The target is a YdhG-like domain-containing protein from Devosia, and the sequence used here may cover just one domain of it.

Target sequence: MKQPVATVLASHSKEMQSQLQDLRRTILAVASETDGVGTLEETLKWGQVSYLTTETGSGTTVRIDQDKKSGKAALYVSCKSNLLERYRALYPDSFAYEGDRAVIIGEQHDEAALRHVIAMALTYHLDKKKAR

The binder is a helical minibinder of 90 residues, which starts as: SELRKAIRIMRRNIKALKEIKKRGYTEKKMDPVGAGFYQVFFNLPEMNSKEVKRRMAKVKKAVFGFNFKKANKLLLKHAKFVLKQLKALQ

Computed backbone of the complex, before any changes:
Amino acid sequence: MKQPVATVLASHSKEMQSQLQDLRRTILAVASETDGVGTLEETLKWGQVSYLTTETGSGTTVRIDQDKKSGKAALYVSCKSNLLERYRALYPDSFAYEGDRAVIIGEQHDEAALRHVIAMALTYHLDKKKAR
Amino acid sequence: SELRKAIRIMRRNIKALKEIKKRGYTEKKMDPVGAGFYQVFFNLPEMNSKEVKRRMAKVKKAVFGFNFKKANKLLLKHAKFVLKQLKALQ
Repeated sequence: MKQPVATVLASHSKEMQSQLQDLRRTILAVASETDGVGTLEETLKWGQVSYLTTETGSGTTVRIDQDKKSGKAALYVSCKSNLLERYRALYPDSFAYEGDRAVIIGEQHDEAALRHVIAMALTYHLDKKKAR
Repeated sequence: SELRKAIRIMRRNIKALKEIKKRGYTEKKMDPVGAGFYQVFFNLPEMNSKEVKRRMAKVKKAVFGFNFKKANKLLLKHAKFVLKQLKALQ
């Protein structure tokens, strides 16, 4: 983990740090377990912890932060994708959703659904190519 | 020093934002400007005041909404503000 990412995570409360670290571990695990994703680039984009499929171009950027409105841990995807529309259709009861880019994770959540929504984001462009 | 480095970064950011305005707005061109701001804030935490955070929140909203013209305008104003504060510490 790069030092600036570590600093941003450490700026949160102990409870939020734990939840964001769990979410980070899940993102990295899904990337390693999903063919075509490769090694993620972990960085800060505008001060927000971000995961990019720079090596392969397989998916769209995934971001994590504490959501200011809900105060809960959240996963963010690009508002230019149709991912949240698809997430709402697949998992209407697993998460709260905000706008067109926020999945509210919370401390207790559906882990299988979380892993699937992460995989969908990390393979977003691969999935579009296969669907042709 | 960290102060002199921060001043150089903000001057570089201002130059880059003017160039982006002339040549076209893209996320790729704006990302290094964001990196420069956060490098200053990490190295000089006292520069990350409540007012600076408020201004950066508006910038982030524009960037994540892909409104890069608005983001560039806000960033240029914000960079000049931060540079003025840095110079006052010399």

The site on the target combines strand residues (Leu44, Lys45, Gln48, Arg63 and Arg101) with loop residues (Trp46, Gly47, Thr61, Ser78, Cys79 and Lys80), so it offers an aromatic ring amid several positive charges. At the start, the binder's Val59, Lys60, Val63, Phe64 and Leu75 gather around the target's Trp46, while its Asp31 hydrogen-bonds to that tryptophan and forms a salt bridge with Lys45.

All the structures and binding outcomes here are computational predictions, and none has been measured. Each design is made from, and compared with, the best one so far, called the reference.

## Design 1: F66E

For F66E, the predicted binding verdict is favorable. In a binder loop, Phe66 lies against the target's Cys79 and Lys80. Glutamate keeps those contacts and adds hydrogen bonds to Ser78 and the backbone of Cys79, although the binder's Phe42 loses touch with the target's Val8. This patch appears to suit a hydrogen-bond acceptor, something a phenyl ring cannot readily be. F66E becomes the reference.

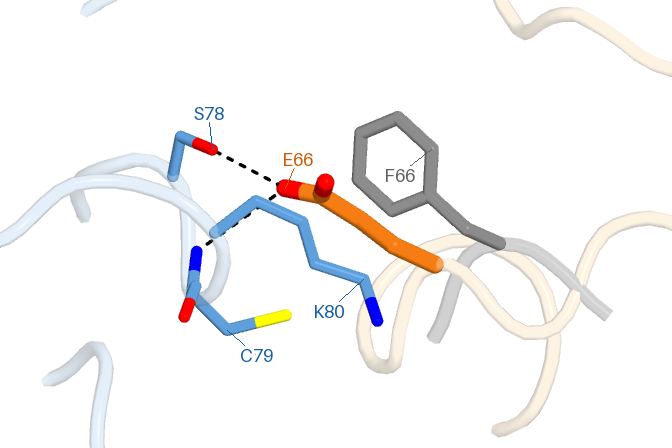
F66E beside the target's Ser78, Cys79 and Lys80, with the old side chain in gray, the new one in orange and target residues in blue. The close-ups each come from a single predicted structure, whose polar contacts are dashed; only those that persist from model to model count as bonds in the text.

## Design 2: L75M

The L75M variant shows poorer predicted binding. Leu75, in the binder's fourth helix, rests against the target's Trp46. With methionine there is no reliable model of the complex, so the new contacts are unknown. A branched leucine may support the ring better than a flexible chain does. Leu75 stays.

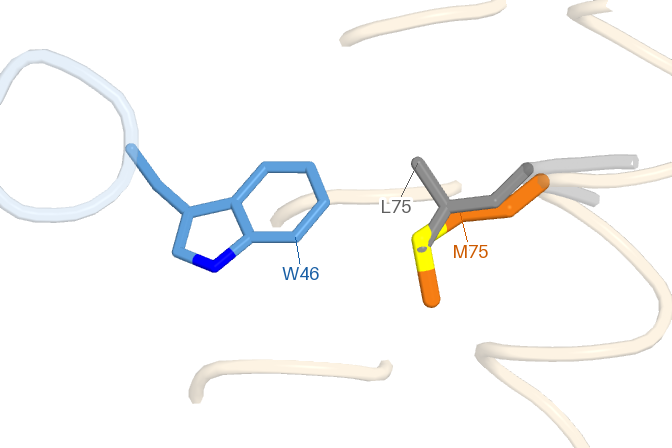
L75M and the target's Trp46.

## Design 3: A35D

With A35D, the computed binding call is an improvement on the reference. Ala35, in the binder's second helix, has no consistent contact with the target, whereas aspartate just grazes Leu44 and Lys45. Elsewhere, the binder's Lys60 gains a hydrogen bond to the backbone of Trp46. A negative charge near Lys45 plausibly helps, though no salt bridge from Asp35 appears in this model. A35D is carried forward.

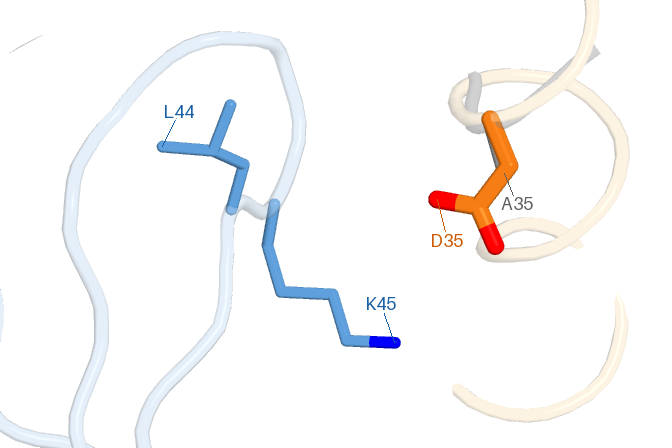
A35D next to the target's Leu44 and Lys45.

## Design 4: Y38H

The Y38H variant is one to drop, as it is predicted to bind worse. From the second helix, the binder's Tyr38 lies against the target's Trp46 and Gly47 and hydrogen-bonds to the Trp46 backbone. Histidine gives all this up for packing and a hydrogen bond with the target's Gln3. The shorter side chain probably cannot reach where the tyrosine hydroxyl does, and its new partner seems a poor exchange.

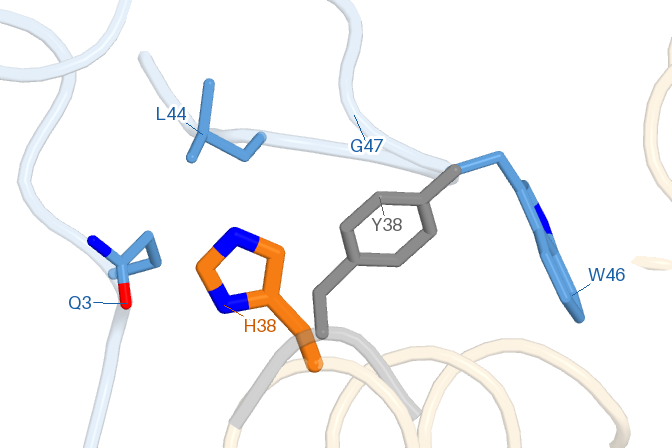
Y38H with the target's Gln3, Leu44, Trp46 and Gly47.

## Design 5: L75M

Modeling suggests that with L75M, now on the reference carrying Asp35, the binder loses a great deal of affinity. Once again, leucine's contact with the target's Trp46 gives way to a complex that cannot be placed with confidence. The structural cause remains uncertain, but the result holds on both backgrounds, and Leu75 is kept.

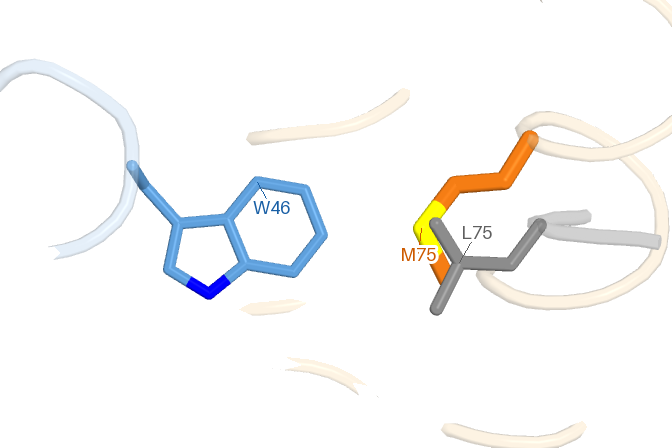
L75M on the Asp35 background, with the target's Trp46.

## Design 6: F64W

Looking at F64W, the predicted verdict is strongly unfavorable. Phe64, in the binder's third helix, spans the target's Trp46, Gln48, Arg63 and Arg101. Tryptophan holds on to only the arginines. The binder's Asp35 and Met56 pick up contacts with Trp46, but Asp31 stops packing against Lys45 and Glu66 loses its hydrogen bond to Ser78. The larger ring seems to fit badly enough to disturb other parts of the interface, so Phe64 stays.

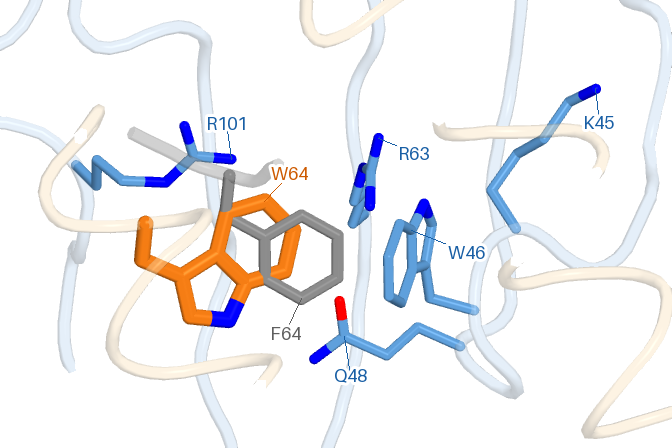
F64W among the target's Lys45, Trp46, Gln48, Arg63 and Arg101.

## Design 7: F64E

The F64E variant shows weaker binding in the prediction. Glutamate packs against the target's Arg101 and forms a salt bridge with it, but abandons Trp46, Gln48 and Arg63. The binder's Asp35 and Met56 again gain contacts with Trp46. Although an acid looks natural beside arginines, the charge pair apparently cannot replace the broad surface of a phenyl ring. The mutation is discarded.

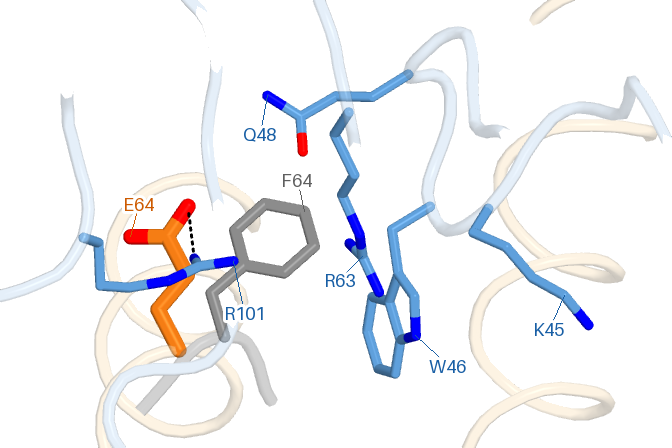
F64E with the target's Lys45, Trp46, Gln48, Arg63 and Arg101.

## Design 8: F64L

For F64L, the computed call is weaker binding than the reference. Leucine touches the target's Arg63 and hydrogen-bonds to Arg101 through its own backbone, but misses Trp46 and Gln48. The binder's Glu66 adds contacts with Ser78 and the Lys80 backbone, to no net benefit. Being hydrophobic seems insufficient here, with the size and flat shape of phenylalanine also mattering. The reference is unchanged.

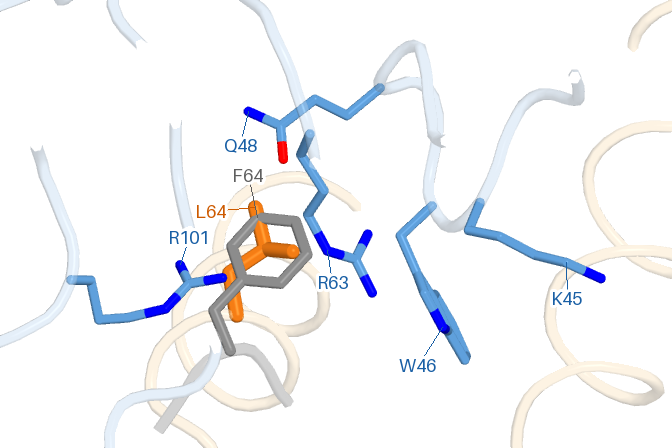
F64L surrounded by the target's Lys45, Trp46, Gln48, Arg63 and Arg101.

## Design 9: H78L

The H78L variant is a keeper, expected to bind the target better. Neither histidine nor leucine at this position in the binder's fourth helix makes lasting contact with the target. Elsewhere, the binder's Asp35 gains a salt bridge with Lys45, while Lys60 loses its hydrogen bond to the Trp46 backbone. Direct contacts do not explain the gain. Leucine favors helices and might steady the binder's fold, but that is conjecture.

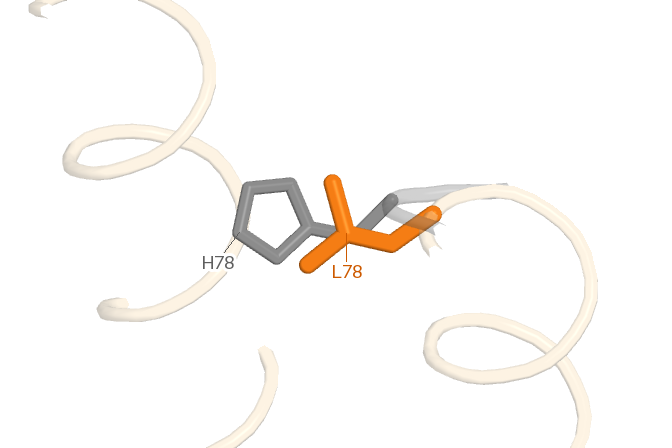
H78L, with no target residue close enough to be drawn.

## Design 10: M30I

Modeling suggests that the binder gains affinity with M30I. Met30, in the second helix, only brushes the target's Trp46, whereas isoleucine packs against it. The binder's Lys60 also recovers its hydrogen bond to the Trp46 backbone. A stiffer, branched side chain probably makes a firmer wall for the pocket around the ring. M30I joins the reference.

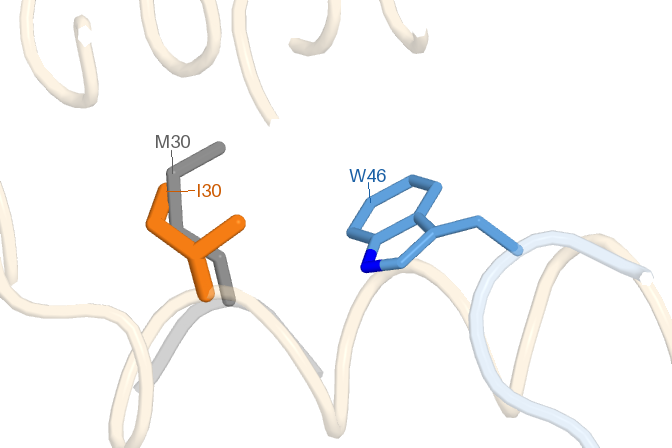
M30I beside the target's Trp46.

## Design 11: E27S

For E27S, the modeled verdict is unfavorable. In the reference, Glu27 reaches from the binder's second helix to form a salt bridge with the target's Arg63. Serine is short and uncharged, and finds no stable partner on the target. Losing the charge pair is the likely cost, so Glu27 remains.

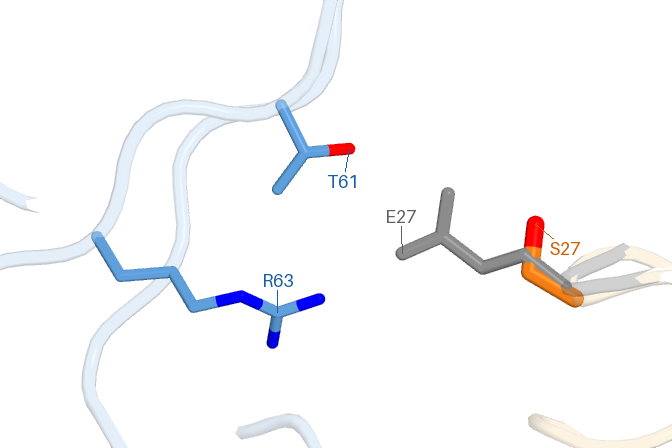
E27S near the target's Thr61 and Arg63.

## Design 12: D35E

The D35E variant shows reduced predicted binding. Either acid at binder position 35 forms a salt bridge with the target's Lys45. With glutamate, the binder's Asp31 trades its packing against that lysine for a salt bridge of its own. These contacts do not clearly account for the decline, though the longer side chain may hold Lys45 less favorably. Asp35 is retained.

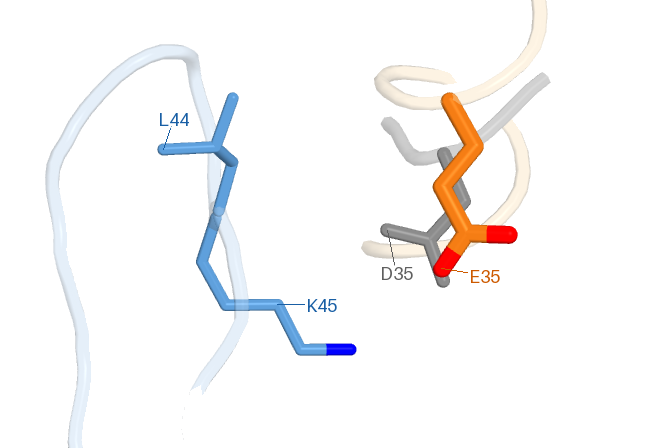
D35E with the target's Leu44 and Lys45.

## Design 13: F64L

With F64L on the reference that now includes Leu78 and Ile30, the computed call is much weaker binding. Of phenylalanine's partners on the target, leucine keeps only Arg101, through packing and a backbone hydrogen bond. The binder shifts position, losing Asp31's packing against Lys45 and Lys60's hydrogen bond to the Trp46 backbone. This suggests that Phe64, which stays, helps to seat the whole binder.

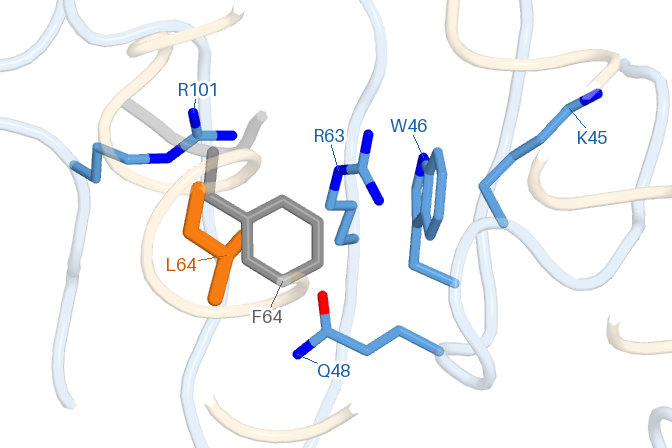
F64L on the Ile30 and Leu78 background, with the target's Lys45, Trp46, Gln48, Arg63 and Arg101.

## Design 14: E27N

The E27N variant is dropped, with far worse predicted binding. Asparagine is polar but lacks the charge that pairs the binder's Glu27 with the target's Arg63, and the complex has no dependable predicted arrangement. Both neutral replacements therefore point to the value of the salt bridge, although the contacts cannot say why asparagine costs more than serine.

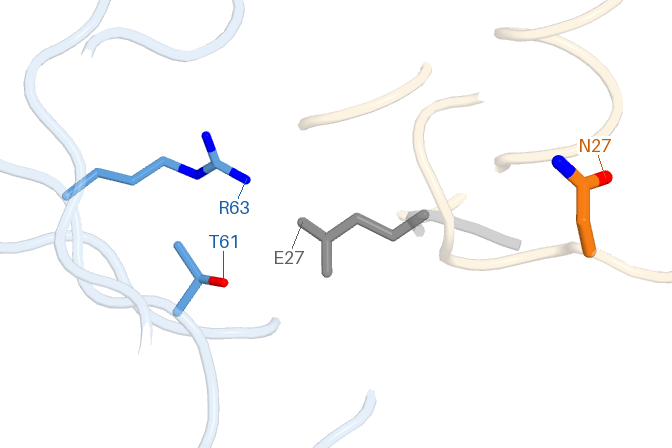
E27N laid onto the earlier design's pose, near the target's Thr61 and Arg63.

## Design 15: E66I

Modeling suggests that E66I costs the binder much of its affinity. Glu66 lies along the target's Ser78, Cys79 and Lys80, hydrogen-bonding to Ser78 and the Cys79 backbone. Isoleucine cannot make those bonds with its side chain and touches only Lys80. The binder also loses Glu27's salt bridge with Arg63 and Asp31's packing against Lys45, so this loop may anchor more than its own surroundings. Glu66 stays.

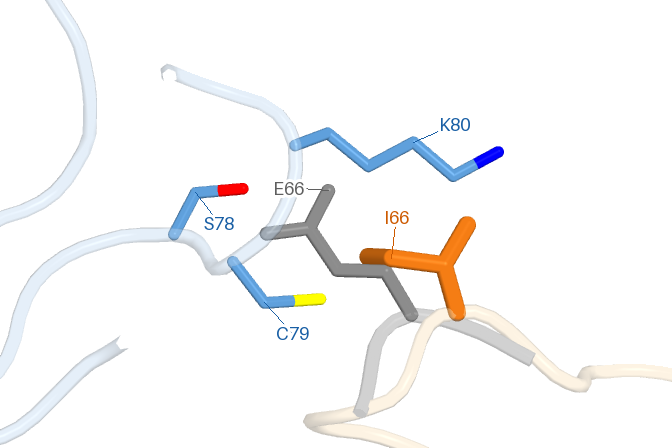
E66I beside the target's Ser78, Cys79 and Lys80.

## Design 16: E66R

Looking at E66R, the predicted verdict is strongly unfavorable. Arginine, too, touches only the target's Lys80, without the hydrogen bonds to Ser78 and Cys79. It donates hydrogen bonds where glutamate accepts them, and it brings a positive charge up to a lysine. Together with the phenylalanine and isoleucine results, this suggests that the patch prefers an acidic acceptor. The mutation is not kept.

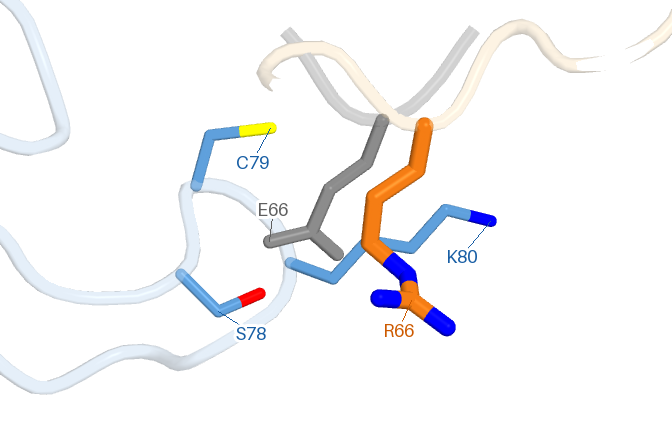
E66R with the target's Ser78, Cys79 and Lys80.

## What this target wants

The best design overall is design 10, carrying M30I/A35D/F66E/H78L. It is predicted to bind far better than the start, and its interface is modeled with confidence.

Final sequence: SELRKAIRIMRRNIKALKEIKKRGYTEKKIDPVGDGFYQVFFNLPEMNSKEVKRRMAKVKKAVFGENFKKANKLLLKLAKFVLKQLKALQ

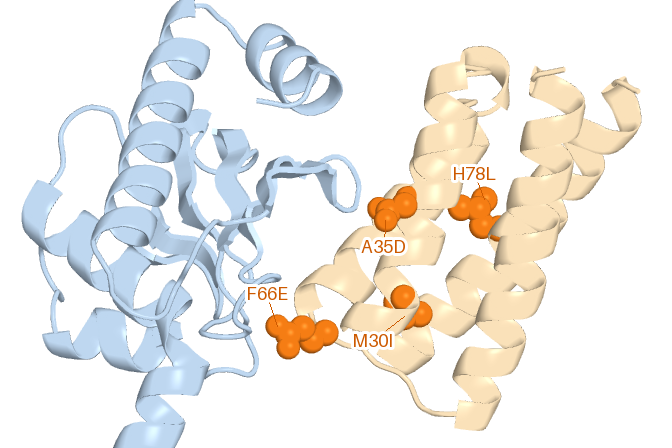
The whole final complex, with the target in pale blue, the binder in pale orange and the side chains that differ from the start as orange spheres.

The predictions favor a close-fitting pocket around the target's Trp46, lined by the binder's Ile30, Tyr38, Met56, Val59, Lys60, Val63, Phe64 and Leu75, with hydrogen bonds from Asp31, Tyr38 and Lys60. Where alternatives were tried, they prefer branched hydrophobic side chains at binder positions 30 and 75, tyrosine at 38, and phenylalanine at 64, which links Trp46 to Gln48, Arg63 and Arg101.

Around that pocket, the predictions favor well-placed acids on the binder: Glu27 for the target's Arg63, Asp35 for Lys45, and Glu66 for hydrogen bonds to Ser78 and the Cys79 backbone. Away from the interface, leucine is preferred to histidine at binder position 78, for reasons that remain unclear.

They argue against methionine at binder positions 30 and 75, histidine at 38, short neutral side chains at 27, a longer acid at 35, and hydrophobic or positive side chains at 66. At 64, larger, smaller and acidic replacements all weaken predicted binding, so even on this positively charged site, an extra salt bridge seems a poor trade for a ring that fits.